Biochemist: How does a helical minibinder cover a greasy surface while accommodating the charges around it? The target is a bacterial Rrf2 family transcriptional regulator, group III.

Target: MACSRFAVAIHLLTLATLAGADGTGRSGGAPTSARMAESVGTNPVVVRRLLGLLREAGLVTSRAGPGGGWRTTGPPEGTTLLDVYRAVTCDSVLPLADADAAGACPIGREVHRALDAVVAEAQAAMERGLAAVSLADILADVRAGCPGCEVGPVASTTRLAGEAP

Starting binder: GGGDDEELRRLRRWIREKFKNEEIQKAADALFEFFSEFQEIFKFLEKLAKGKKSGKFRKSIKEAKKDFMEAFYKALDKLEEAEKKIKNS

Predicted structure:
């Protein structure tokens, strides 16, 4: 559940970054949540909720009103995938840190004790992996994998083919 | 593809059969959900890394996944040790 939110959030940040980097300055420079939902292929309500979480974490900002949209707050080199994960992860998977020794049975206390350090190790390993990857790394991969990219939602605002015939 | 889904099903079945104590089984189920969530994250990261020639990005992900898997199996070993202690008490 949190994993799918995480992947969508990264996609949203990519869309917001590329649209802002175009520097069009026109109404097409900041994508709406509806346009992002189309690109990702998911429910606009979910997209708006995730954008709200990203905004609370300081990763995006919105412009209100007609023609408003979403933009990233800083350069992609300054945003790690760990920052994104923490912004959109709502649920603790393992409530072992909630060790109420006074209320826990002997079995519960033994389990919490046995797992505490090792689960922290697993979490730290995952966090190191996420921290090693920036949004800039993802954008470089997208551009390298598709240097002559076909027209898509991300690139649609840069198409000026209407001038020919 | 089907190998990853089959592996997850096998692991969940093994966990259910391995741990009999109710409290340890609950912890094992929570650990499995934790593992499954992060396995999906690593699958996503590996997919993103496939297009790059640079080894840095891919190497960092591979090392983190290795460390995560080692910690996950250590956690399962700790649960087994805890169950044995309860049985011997």
């Amino acid at each position: 559940m949190a994993c799918s939110r995480f992947a969508v959030a990264i996609h949203l940040l990519t869309l917001a970054t590329l649209a802002g980097a175009d520097g069009t300055g026109r109404s097409g420079g900041a994508p709406t949540s509806a346009r992002m939902a189309e690109s990702v292929g998911t429910n606009p309500v979910v997209v708006r909720r995730l954008l709200g979480l990203l905004r609370e974490a300081g990763l995006v900002t919105s412009r209100a009103g007609p023609g408003g949209g979403w933009r990233t707050t800083g350069p992609p080199e300054g945003t790690t995938l760990l920052d994104v994960y923490r912004a959109v992860t709502c649920d603790s998977v393992l409530p072992l840190a909630d060790a109420d020794a006074a209320g826990a049975c002997p079995i519960g206390r033994e389990v919490h004790r046995a797992l505490d350090a090792v689960v922290a190790e697993a979490q730290a390993a995952m966090e190191r992996g996420l921290a090693a990857v920036s949004l800039a790394d993802i954008l470089a991969d997208v551009r390298a994998g598709c240097p002559g990219c076909e027209v898509g939602p991300v690139a649609s605002t840069t198409r000026l083919a209407g001038e020919a015939p | 593809g089907g190998g990853d889904d089959e592996e997850l099903r096998r692991l969940r079945r093994w966990i259910r059969e391995k741990f009999k104590n109710e409290e340890i089984q609950k912890a094992a189920d929570a650990l499995f959900e934790f593992f499954s969530e992060f396995q999906e994250i690593f699958k996503f990261l590996e997919k993103l890394a496939k297009g790059k020639k640079s080894g840095k990005f891919r190497k960092s992900i591979k090392e983190a996944k290795k460390d995560f898997m080692e910690a996950f199996y250590k956690a399962l070993d700790k649960l087994e040790e805890a169950e044995k202690k309860i049985k011997n008490s």

Structural biologist: Its second and third helices lay nonpolar side chains against the target, with salt bridges alongside. All structures and binding effects here are computed predictions, not measurements.

Biochemist: Take L31I and K52R. Binder Leu31 grazes target Leu94 and Val119, and Lys52 meets target Asp141.

Structural biologist: The variant ranks about the same and is not kept. Ile31 reaches target Leu115 and Arg52 forms a salt bridge with Asp141, without evident benefit.

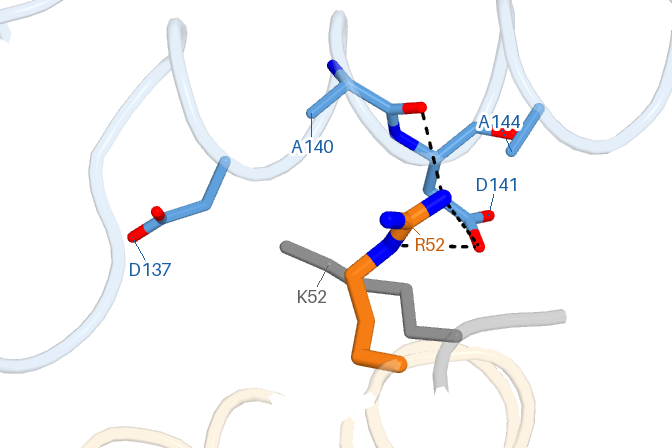
K52R near target Asp137, Ala140 and Asp141, with the old side chain gray, the new orange and target residues blue. Here and below, any dashes link polar atoms that lie close in one sampled model; the description keeps to bonds found in a majority of the models.

Biochemist: What about E37R, E40F, G51K and I86Y? Glu37 brushes target Ala2 and Cys3, Glu40 touches Cys3, Gly51 skims Asp141, and Ile86 meets Ile107.

Structural biologist: The ranking holds, so the parent sequence stays. Arg37 and Phe40 contact target Cys3, Lys51 touches Asp141, and Tyr86 adds a hydrogen bond to Glu110. Extra contacts need not help.

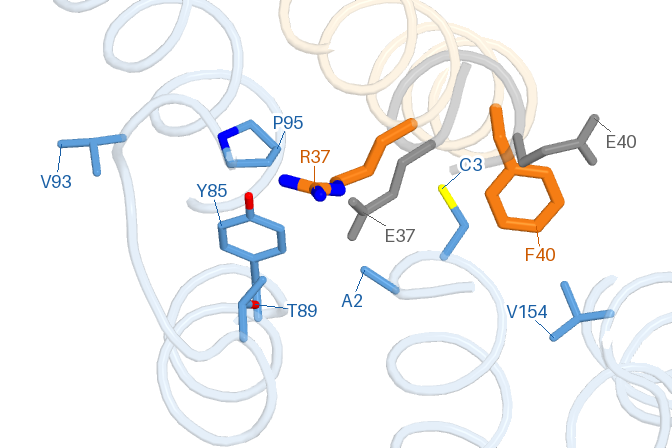
E37R and E40F near target Ala2, Cys3 and Tyr85.

Biochemist: And G51R with F57Q? Gly51 hardly reaches target Asp141, while Phe57 lies against Val133 and Asp137.

Structural biologist: This ranks higher and becomes the parent sequence. Arg51 forms a salt bridge with target Asp141, and Gln57 hydrogen-bonds to Asp137 and the Ala132 backbone. Polar partners probably suit this acidic patch, though neither change is isolated.

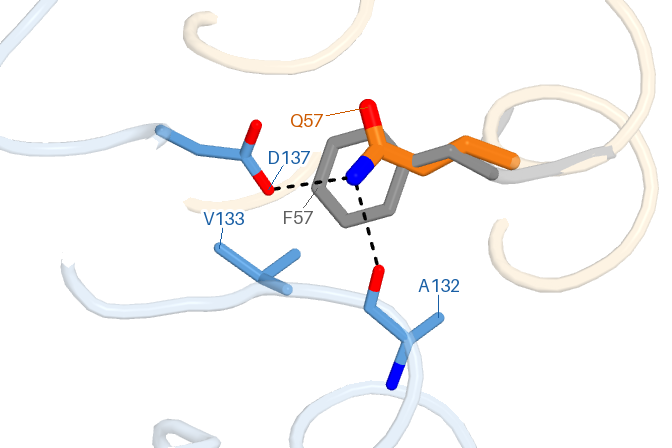
F57Q beside target Ala132, Val133 and Asp137, with the old binder overlaid on the new pose.

Biochemist: What does K52R do alone? Lys52 now touches target Asp137.

Structural biologist: We expect a stronger binder, and the change carries forward. Arg52 rests on target Ala140, and binder Phe68 gains target Met126. Since K52R earlier brought no gain alongside L31I, its benefit may depend on its surroundings.

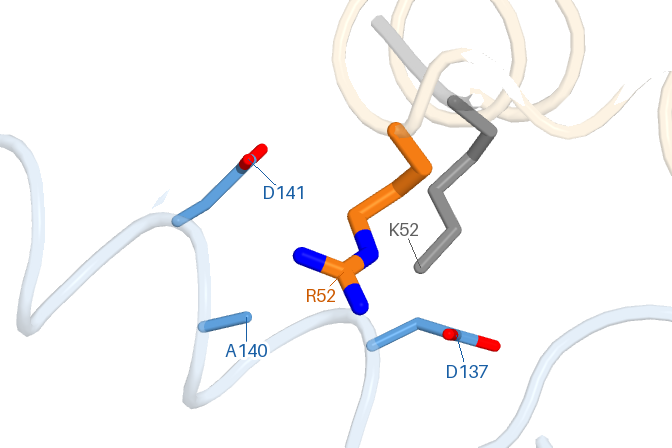
K52R beside target Asp137, Ala140 and Asp141.

Biochemist: Consider F38E, F42Y, D67V and F68V. All three phenylalanines touch target Met126, with Phe38 also on Tyr85 and Phe68 on Ala122. Asp67 pairs with target Arg128.

Structural biologist: That ranks far lower and is dropped. Tyr42 gains backbone hydrogen bonds, but Val67 loses the salt bridge, Val68 keeps only target Ala122, and Glu38 puts charge against Met126. Those last three changes are all plausible costs.

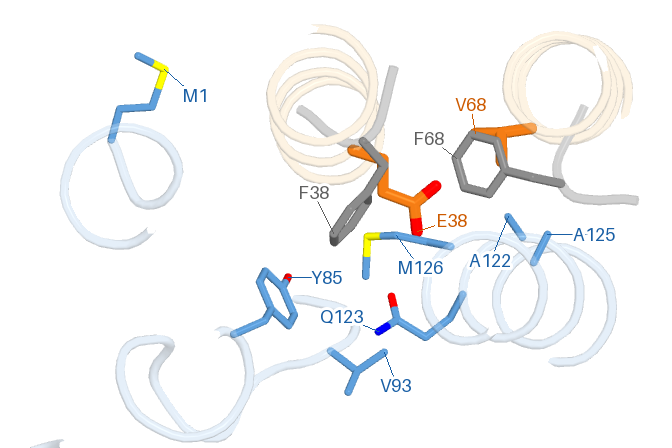
F38E and F68V near target Tyr85, Ala122 and Met126.

Biochemist: How about L31F and A75R? Leu31 grazes target Leu94, and Ala75 skims Leu115 and Val118.

Structural biologist: The prediction is a much weaker binder, so neither is kept. Both new side chains press on target Val118, and Arg75 pairs with Glu121. Their bulk may disturb the fit, as binder Phe38 loses target Tyr85.

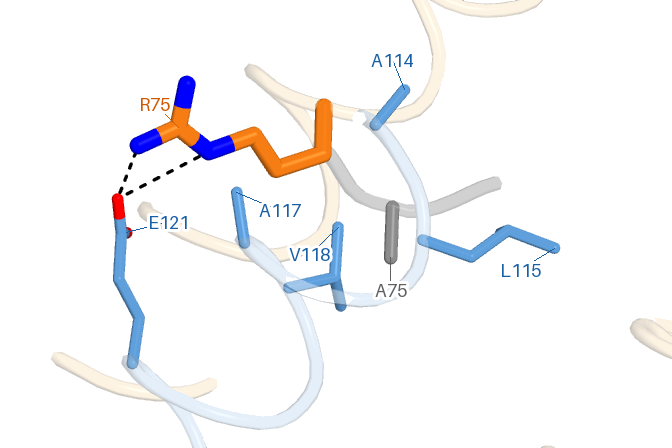
A75R near target Leu115, Val118 and Glu121.

Biochemist: And L45N with R52Y? Leu45 nestles against target Gly129, Leu130 and Val133, and Arg52 against Ala140.

Structural biologist: The variant ranks far lower and is discarded. Asn45 hydrogen-bonds to the target's Gly129 backbone but loses Leu130, while Tyr52 touches Ala140 and Asp141. An amide in a greasy patch is the likely problem, although the tyrosine could contribute.

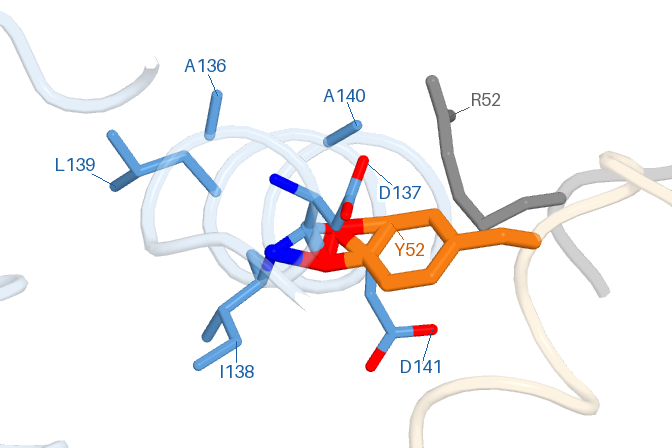
R52Y near target Asp137, Ala140 and Asp141.

Biochemist: Take G3A, F38A, A82W and K85I. Gly3 has no steady partner, Phe38 touches target Tyr85 and Met126, and Ala82 grazes Glu110. Lys85 pairs with Glu110 but sits near target Arg113.

Structural biologist: Together they rank higher, giving a new parent sequence. Trp82 covers target Glu110 and Val111. Ala38 retains Met126, which binder Phe34 now reaches too. Ala3 and Ile85 make no lasting contact. Better packing and relief of charge repulsion may help, but the credit cannot be divided.

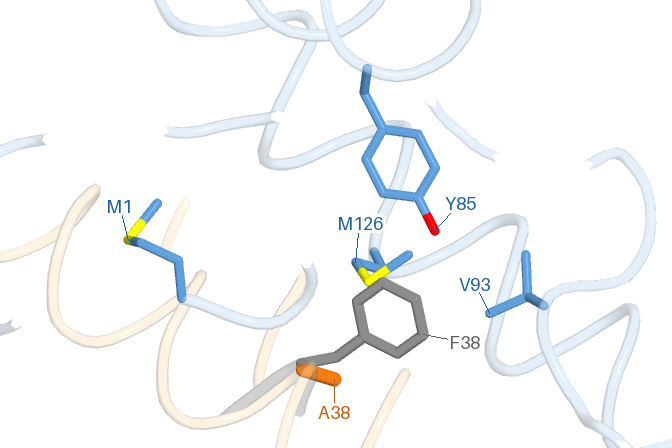
F38A near target Tyr85, Val93 and Met126.

Biochemist: What of L31P and R52T? Leu31 touches target Leu115, while Arg52 meets Ala140 and now pairs with Asp137.

Structural biologist: Predicted binding is about level, and the parent sequence stands. Pro31 touches target Leu115 and Val119, though proline usually strains helices. Thr52 loses its partners, so the arginine seems dispensable here.

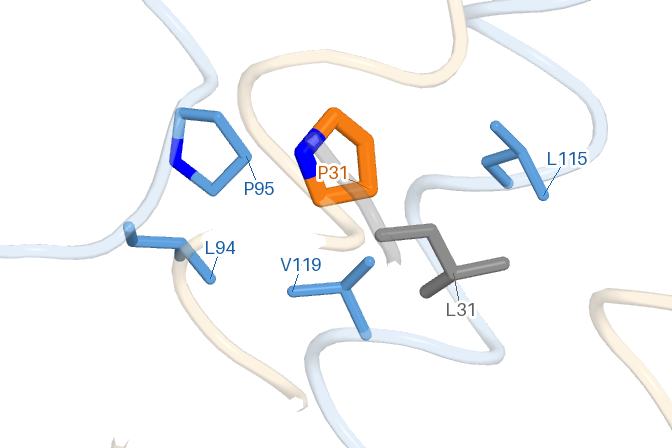
L31P near target Leu94, Leu115 and Val119.

Biochemist: And A27I, L31M, E37F and F42N? Ala27 skims target Leu96 and Leu115, Leu31 meets Leu115, Glu37 touches Ala2, and Phe42 rests on Met126.

Structural biologist: This is expected to be a weaker binder and is set aside. Ile27 contacts target Leu96, Met31 shifts to Leu94, and Phe37 spreads over Ala2, Cys3, Tyr85 and Met126. Asn42 loses contact, and that missing ring may outweigh the additions.

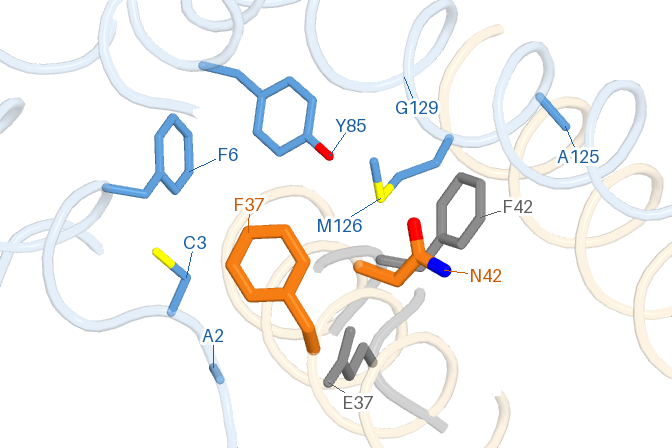
E37F and F42N near target Ala2, Tyr85 and Met126.

Biochemist: How do R51S and K78Y fare? Arg51 pairs with target Asp141, and Lys78 lies along Ala114 and Val118.

Structural biologist: They rank alongside the parent sequence, which stays. Ser51 hydrogen-bonds to target Asp141 and Tyr78 keeps the lysine's partners, so each may be an adequate substitute.

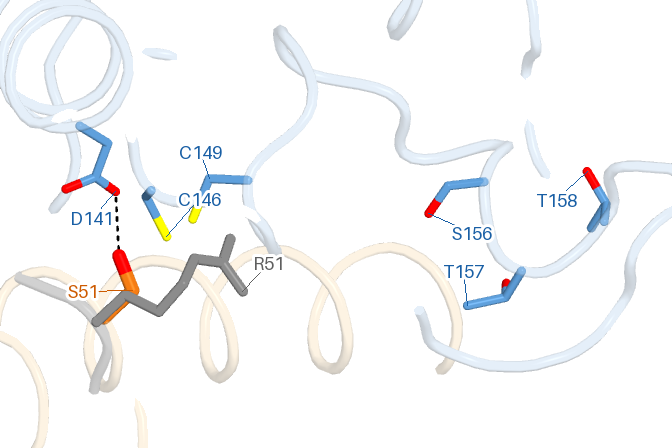
R51S near target Asp141.

Biochemist: What about E23Q? Glu23 has no steady target contact.

Structural biologist: The ranking barely moves, and it is not adopted. Gln23 finds no partner either, so that charge probably matters little.

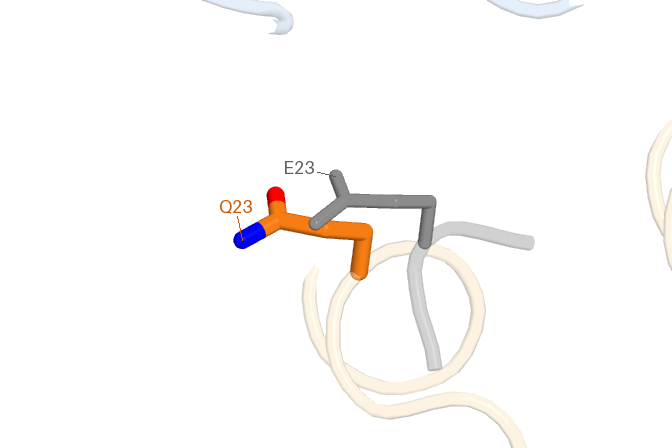
E23Q, with no target residue close enough to draw.

Biochemist: And A27K with S54D? Ala27 brushes target Leu96 and Leu115, while Ser54, in a loop, has no regular partner.

Structural biologist: They rank about the same and are left out. Lys27 touches target Leu96 and His112, and Asp54 stays unengaged. Binder Ile86 loses target Ile107, perhaps offsetting any gain.

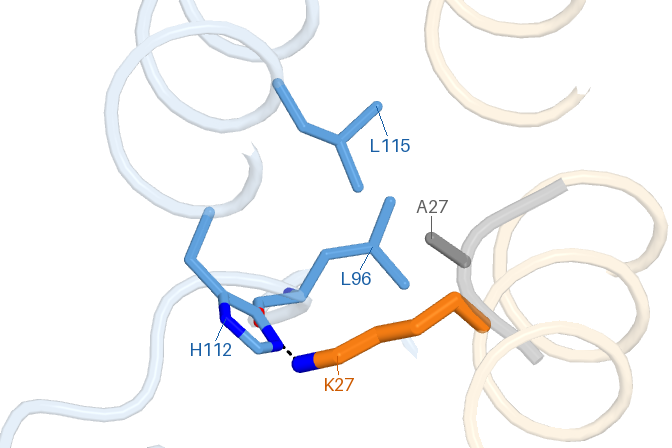
A27K near target Leu96, His112 and Leu115.

Biochemist: What does A27K do alone, replacing that same glancing alanine?

Structural biologist: The rank is again similar, so the parent sequence remains. Lys27 now hydrogen-bonds to the target's Leu96 backbone. Its varying contacts suggest no firmly preferred position.

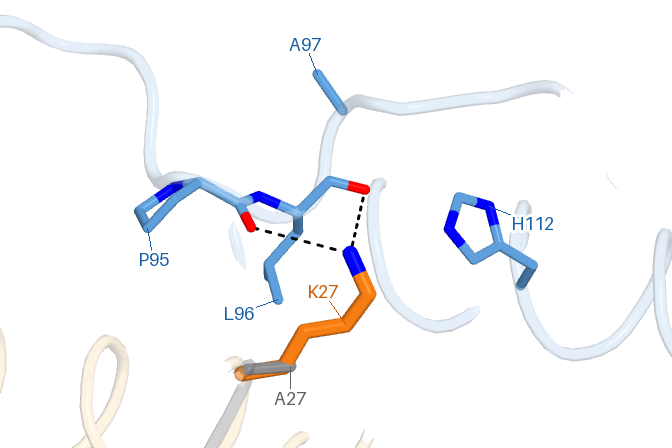
A27K near target Leu96 and His112, with the old binder overlaid on the new pose.

Biochemist: And L31I alone, where Leu31 touches target Leu115?

Structural biologist: Expected binding is essentially unchanged, and leucine stays. Ile31 adds target Leu94 and Val119, but this patch seems content with either isomer.

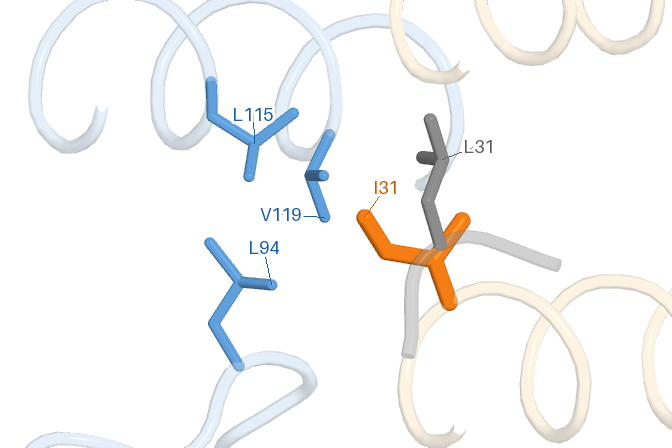
L31I near target Leu94, Leu115 and Val119.

Biochemist: Which design comes out best?

Structural biologist: The one carrying G3A, F38A, G51R, K52R, F57Q, A82W and K85I. It ranks far higher than the start, with a confidently predicted interface.

Final binder: GGADDEELRRLRRWIREKFKNEEIQKAADALFEFFSEAQEIFKFLEKLAKRRKSGKQRKSIKEAKKDFMEAFYKALDKLEEWEKIIKNS

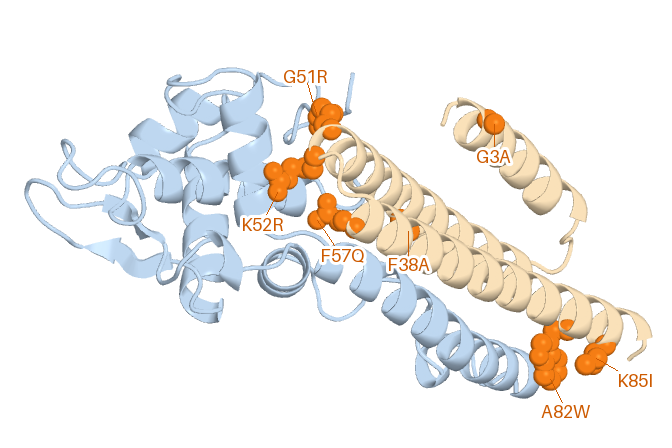
The final complex, target pale blue and binder pale orange, with side chains that differ from the start as orange spheres.

Biochemist: So what does this target want?

Structural biologist: The predictions favor a nonpolar center: binder Phe34, Phe42 and Phe68 around target Ala122 and Met126, Ile41 and Leu45 on Leu130, and Phe44 and Leu48 on Ile138. Alanine suffices at binder position 38, and Trp82 extends coverage to target Val111.

At the edges they favor polar partners: binder Arg51, Arg52 and Gln57 by target Asp137 and Asp141, Asp67 opposite Arg128, and Lys74 opposite Glu121. Positions 51 and 52 appear to tolerate small hydroxyl side chains.

With less certainty, because these changes came in groups, they argue against charge at binder position 38, small polar residues at 42 or 45, trimming 67 and 68 to valine, and added bulk at 31 and 75 together.